Client: A phenylalanine sits on a loop of my target, with an isoleucine beside it and a tryptophan just beyond. The protein is a LexA family transcriptional regulator from Flammeovirga, possibly just one domain of it.

The target reads: MIISRIKKFLDENNISISAFEKTIGTANGTIRNALKNKTEISSKYLSLISVHYPELDFNWLVTGEGKMIRDSKKPVMTMELEAPVYKYKPDSLATIPLVSTEAIAGFGNLKFSINEKDVLKNYSIPEFAGVSFLIRVKGDSMHPKYTSGDIVGGKKIENSNFIQWGKPYIIATQEQGILIKYLYPSDQEDSLKAVSENEKYPAFDIPKSEITGLAIIRGVIRFE

My 92-residue starting minibinder reads: MESILRQVRRMAERQRAKGLTEENVEMLKFHRWLIITSDMSKVPEGERPELLRRVREILREIYPEEIGEENYRFFRERMFSYVAYLEEKAGQ

Consultant: That phenylalanine is F162. Every structure and outcome here is computed, a model's estimate of the interface rather than a measurement. Residues numbered above 92 are the target's, and lower ones are the binder's unless I say otherwise. Initially, helix 1 faces the acidic E189 and D190, helix 2 lies across K208, I211 and I163, and Y85 on helix 4 rests against F162. The starting design is our first running best.

Client: Is binding gained or reduced with R60->H + E88->T?

Consultant: Neither; predicted binding is about the same. These positions, on helices 3 and 4, make no lasting contact with the target before or after. The pose moves, but the starting design stays.

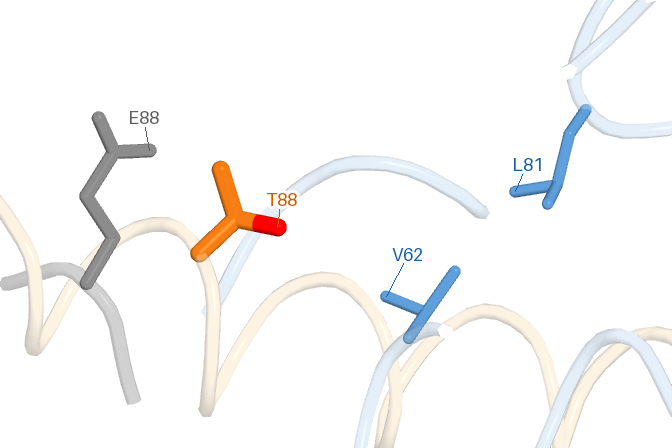
E88->T near the target's V62 and L81, with the old side chain gray, the new one orange and target residues blue. The close-ups each come from a single predicted structure, whose polar contacts are dashed; the text goes by what most predictions agree on, which may be fewer bonds.

Client: True or false: relative to the running best, T37->Q + G68->A would favor binding.

Consultant: True, and by a large predicted margin. On helix 2, T37 only leans on I163. The longer glutamine reaches F162 as well and hydrogen-bonds to the I163 backbone, a good use of an amide against a loop. A68 makes no steady contact, though alanine may stabilize helix 4 better than glycine. The pose also shifts, so I can't divide the credit. Both changes go into the running best.

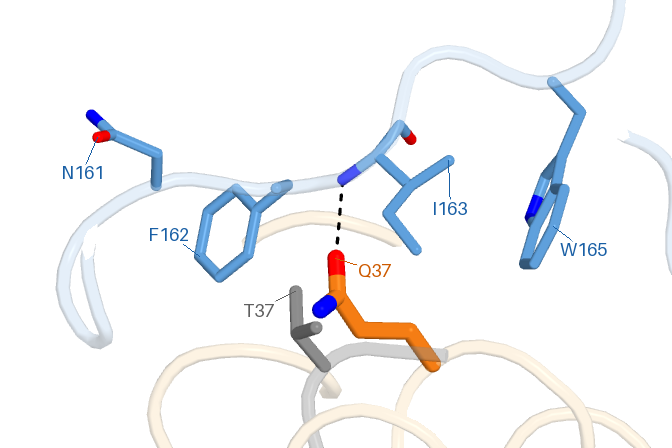
T37->Q beside the target's N161, F162, I163 and W165.

Client: Before I put R10->F + L34->F on the order sheet, does it hurt binding?

Consultant: Yes, predicted binding suffers badly, and the model cannot place the binder reliably. In the running best, R10 on helix 1 forms a salt bridge with E189, and L34 on helix 2 fits against K208 and I211. Phenylalanine removes the charge at one site and may crowd the other. Either could be responsible.

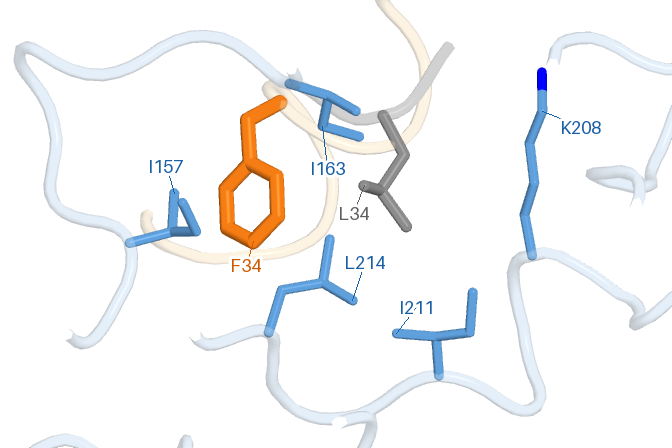
L34->F among the target's I157, I163, K208, I211 and L214.

Client: Could S3->R weaken the interaction?

Consultant: Unlikely; it should stay similar. S3, at the start of helix 1, hydrogen-bonds to E189. Arginine still touches E189 but bonds to the backbone of S186, D187 and Q188 instead. That looks like an even trade, and S3 stays.

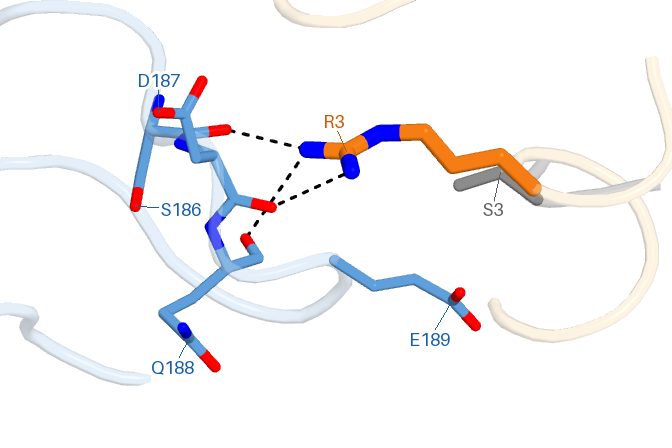
S3->R beside the target's S186, D187, Q188 and E189.

Client: Does W33->K + R78->S favor binding or disfavor it?

Consultant: The prediction strongly disfavors it, with no trustworthy pose. W33 on helix 2 lies against N159, N161 and F162 and hydrogen-bonds to the N161 backbone, while R78 on helix 4 bonds to the N159 backbone. A flexible lysine and a short serine probably give up much of that hold on the loop.

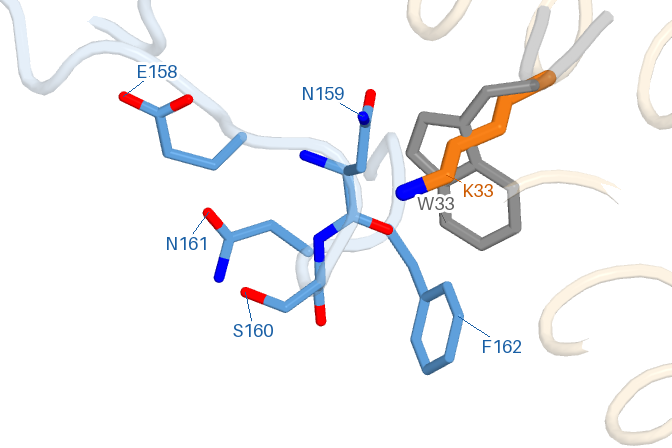
W33->K laid onto the earlier pose, beside the target's E158 through F162.

Client: Is binding gained or reduced with I35->F + R78->S?

Consultant: Reduced, in the model. I35 on helix 2 grazes K208, whereas phenylalanine finds no steady partner. S78 only brushes N159, without arginine's hydrogen bond, and R6 and R10 lose their salt bridges to E189. R78->S appears in both of these pairs, but never alone, so its own cost is uncertain.

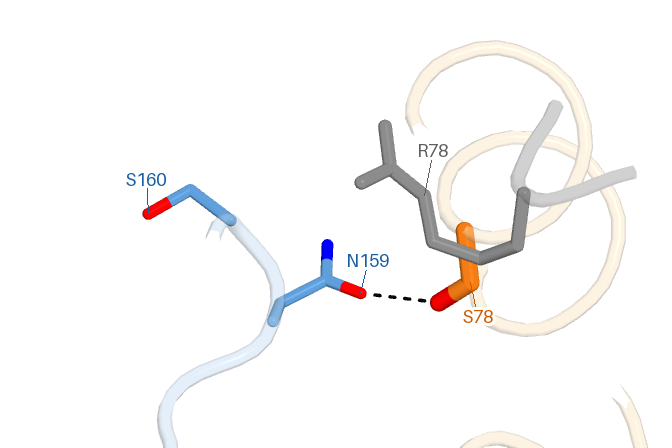
R78->S near the target's N159 and S160.

Client: True or false: W33->Y would favor binding.

Consultant: False; it is predicted to disfavor binding. Tyrosine touches I157 and hydrogen-bonds to the backbone of E158 and N161, but gives up tryptophan's packing against N159, N161 and F162. I infer that this loop prefers the broad double ring to an extra hydrogen bond.

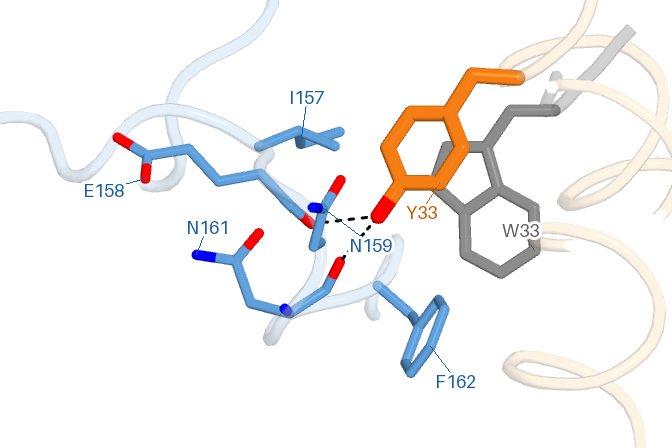
W33->Y beside the target's I157, E158, N159, N161 and F162.

Client: Would ordering R32->L + P49->A cost me binding?

Consultant: No, it is predicted to help. Neither position holds a steady target contact, before or after. The pose shifts, with E22 trading L110 for a salt bridge to K111. Alanine in place of proline may regularize helix 3, and leucine suits helix 2, but the contacts don't establish a cause. Both changes join the running best.

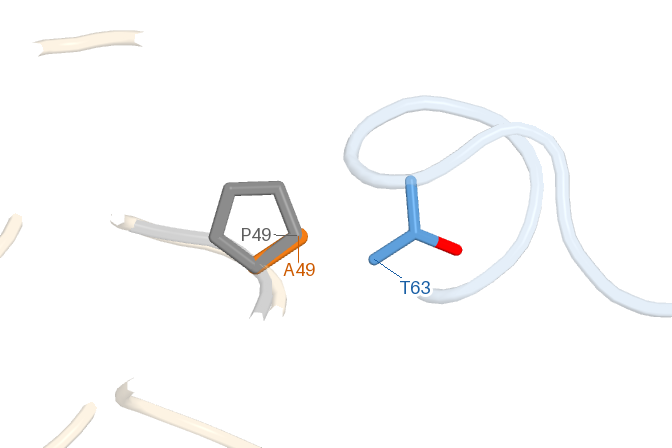
P49->A near the target's T63, with the old binder laid onto the new pose.

Client: Could E77->Q weaken the interaction?

Consultant: Unlikely; I expect little difference. E77 on helix 4 has no steady partner in the running best, and glutamine merely skims the target's S47, S50 and V51. The charge seems unimportant here, and we keep E77.

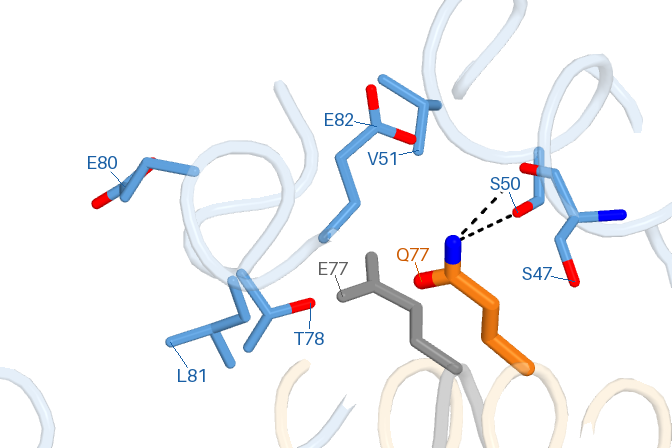
E77->Q near the target's S47, S50 and V51.

Client: Does S81->N favor binding or disfavor it?

Consultant: Disfavors it, as modelled. S81 on helix 4 lightly touches S160 and F162. In a shifted pose, asparagine meets a different region, contacting the target's I15 and hydrogen-bonding to its T23 and Y53. Meanwhile, M11 and R14 on helix 1 lose their contacts around K208 and S209. The new bonds apparently don't repay that loss.

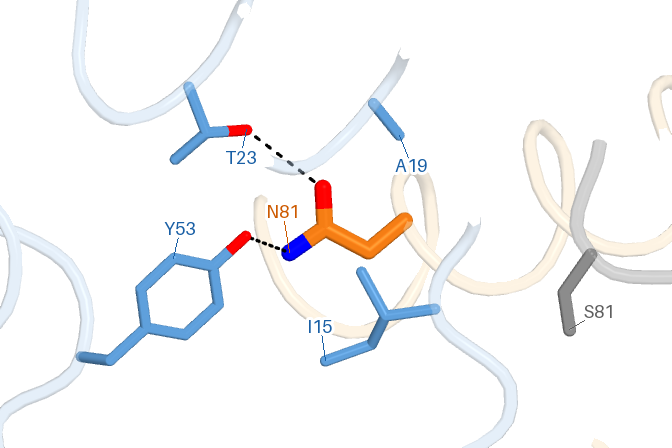
S81->N with the target's I15, A19, T23 and Y53, the old binder laid onto the new pose.

Client: Is binding gained or reduced with Y85->I?

Consultant: Sharply reduced, by prediction. Tyrosine rests against F162, while isoleucine makes no steady contact. The pose moves, and M11 and R14 again lose their hold. As this is a single change, it is good evidence for Y85, probably because a ring reaches and covers F162 as a short, branched side chain cannot.

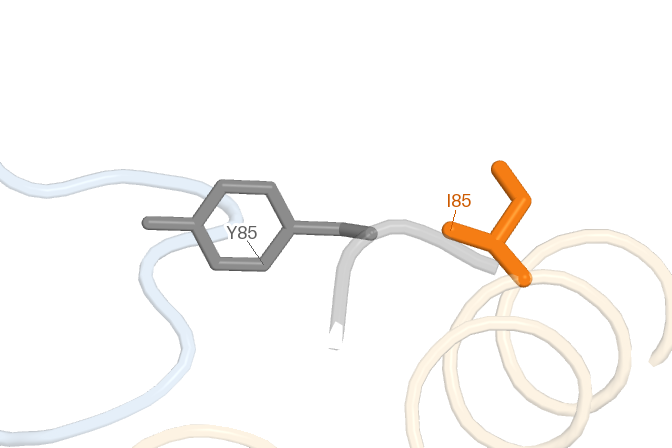
Y85->I, with the old binder laid onto the new pose and no target residue close enough to draw.

Client: True or false: M11->F + E22->Q would favor binding.

Consultant: False; computed binding declines. F11 contacts K208 and S209 just as methionine does, so the ring adds no partner. Q22 on helix 2 still touches K111 but, being neutral, cannot form the salt bridge. The pose shifts too, costing the S3 hydrogen bond to E189 and the R14 contact with S209. Neither change can be singled out.

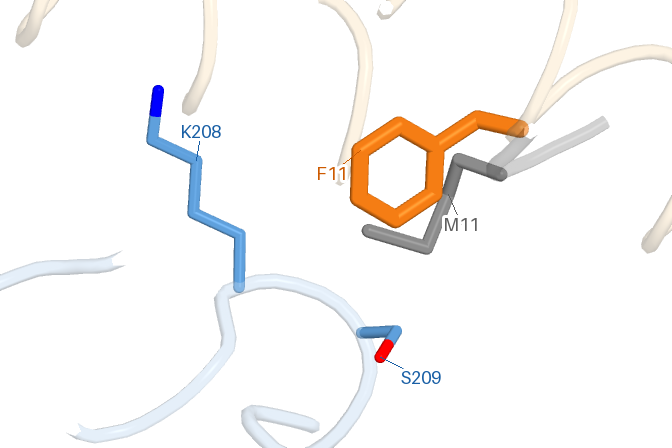
M11->F against the target's K208 and S209.

Client: Before N71->L goes on the order sheet, does it hurt binding?

Consultant: No, predicted binding improves. Position 71 on helix 4 has no steady target contact with either side chain, so the effect is presumably indirect, perhaps through a firmer helix. In the new pose, H31 touches S209, and E22 and E26 settle against L110. E22 loses its K111 salt bridge, which therefore looks dispensable. This becomes the running best.

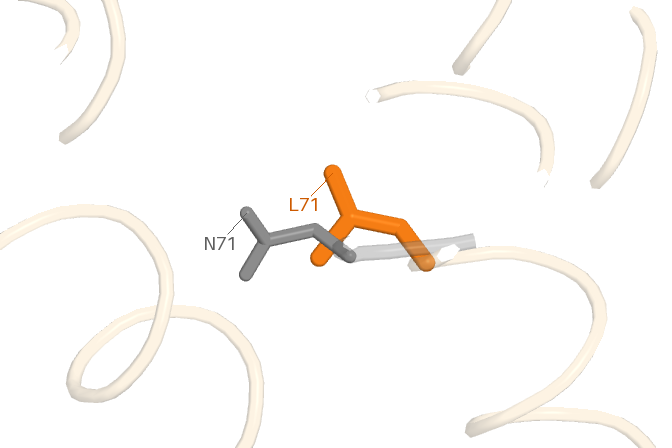
N71->L, with no target residue close enough to draw.

Client: Could I35->E + Y85->W weaken the interaction?

Consultant: Yes, it likely weakens it a great deal. Locally both look reasonable: E35 turns a glancing contact with K208 into a salt bridge, and W85 still lies against F162. But the pose shifts, and Q7 loses its hydrogen bonds to K208 and the E189 backbone. The new acid may disturb the network around K208, or the larger ring may displace the binder.

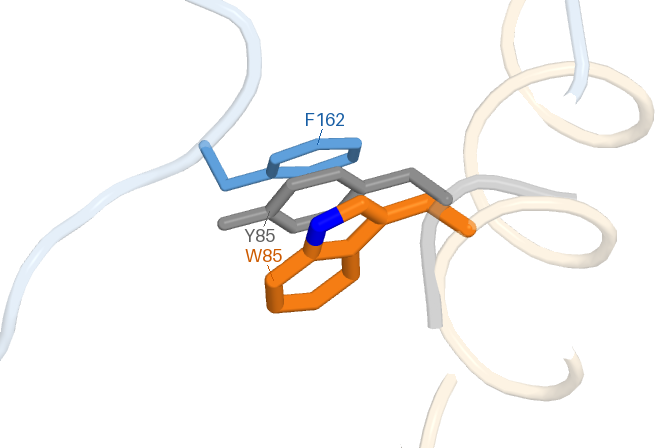
Y85->W against the target's F162, with the old binder laid onto the new pose.

Client: Does R6->N + L34->D favor binding or disfavor it?

Consultant: It is heavily disfavored in the model, which finds no dependable pose. Asparagine cannot keep the salt bridge from R6 to E189. Aspartate puts a charge where leucine fits against K208 and I211, and burying it beside an isoleucine is probably costly, even with a lysine nearby.

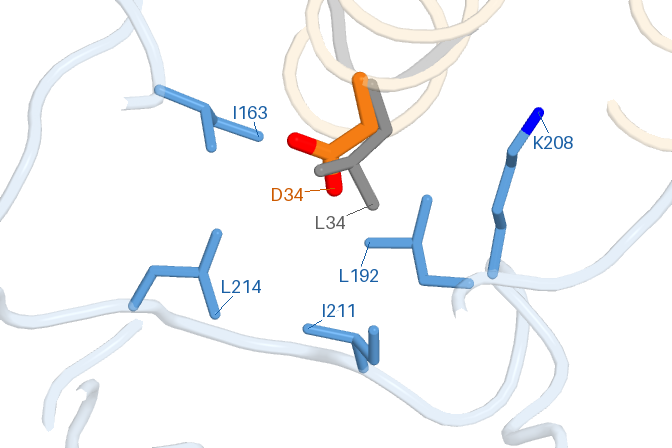
L34->D laid onto the earlier pose, among the target's I163, L192, K208, I211 and L214.

Client: Is binding gained or reduced with L34->A + E77->D?

Consultant: Greatly reduced, the prediction says. Alanine loses I211 and scarcely reaches K208, while neither acid at 77 has a steady contact. I suspect the gap left at 34, since larger, charged and smaller replacements all fare badly there, although each comes with a second change.

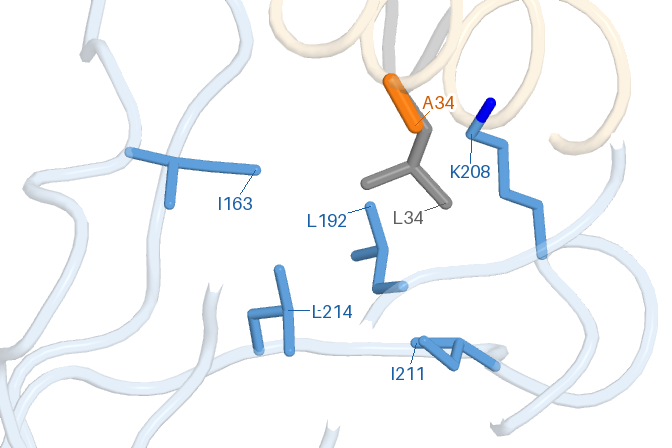
L34->A among the target's I163, L192, K208, I211 and L214.

Client: True or false: Q7->R would favor binding.

Consultant: False; binding is expected to weaken. Q7 on helix 1 hydrogen-bonds to both the E189 backbone and K208. Arginine keeps the first bond and adds a salt bridge to E189, but replaces the second with a positive charge close to K208. S3 also loses its bond to E189. A neutral amide seems better suited to sitting between opposite charges.

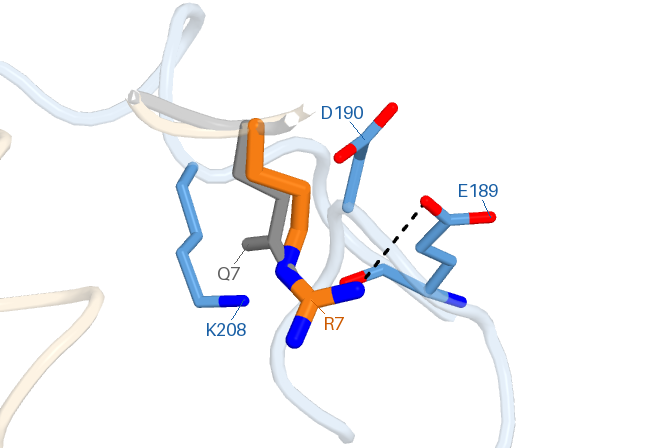
Q7->R near the target's E189, D190 and K208, with the old binder laid onto the new pose.

Client: If I order E22->Y, does binding suffer?

Consultant: No, it is essentially neutral in the model. Tyrosine keeps glutamate's contact with L110 and also reaches the target's L81 and A83. The extra contact brings no evident benefit, so E22 stays.

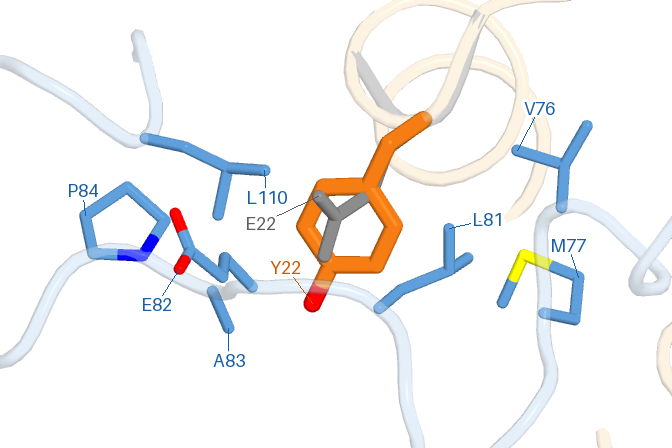
E22->Y near the target's L81, A83 and L110, with the old binder laid onto the new pose.

Client: Which candidate comes out best overall?

Consultant: The one carrying R32->L + T37->Q + P49->A + G68->A + N71->L. Its modelled interface is confident, and its predicted binding is far better than the starting design's. Of those five residues, only Q37 steadily touches the target.

Its sequence is: MESILRQVRRMAERQRAKGLTEENVEMLKFHLWLIIQSDMSKVPEGERAELLRRVREILREIYPEEIAEELYRFFRERMFSYVAYLEEKAGQ

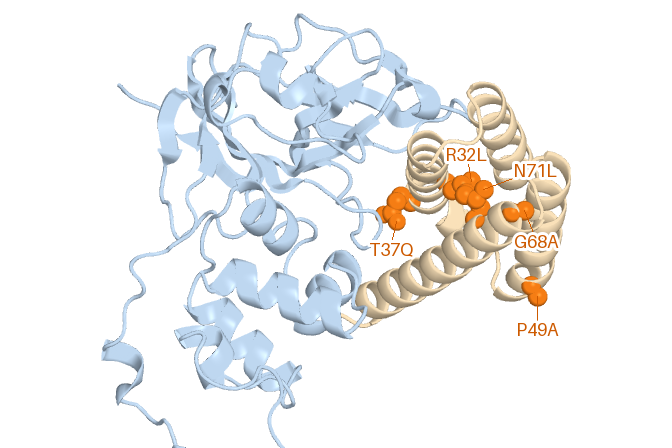
The final complex, with the target pale blue, the binder pale orange and the side chains that differ from the start as orange spheres.

Client: So what does this target want from a binder?

Consultant: The predictions favor a nonpolar core on helix 2, with a leucine at 34 against K208 and I211, and F30 alongside on I211 to G213. Along the loop around F162, they favor tryptophan at 33, glutamine at 37 bonding to the backbone, and tyrosine at 85. The best design meets E189 and D190 with arginines at 6 and 10, and surrounds K208 with Q7, H31, S38 and D39. Support is firmest for Q7, W33, S81 and Y85, where single replacements lower predicted binding.

Positions 3, 22 and 77 look tolerant, and helix-friendly residues away from the interface may help indirectly. The predictions argue against resizing or charging position 34, shrinking the rings at 33 and 85, enlarging 81 to asparagine, and placing a positive charge beside K208. They also discourage adding a salt bridge at the expense of the hydrogen bonds already around that lysine.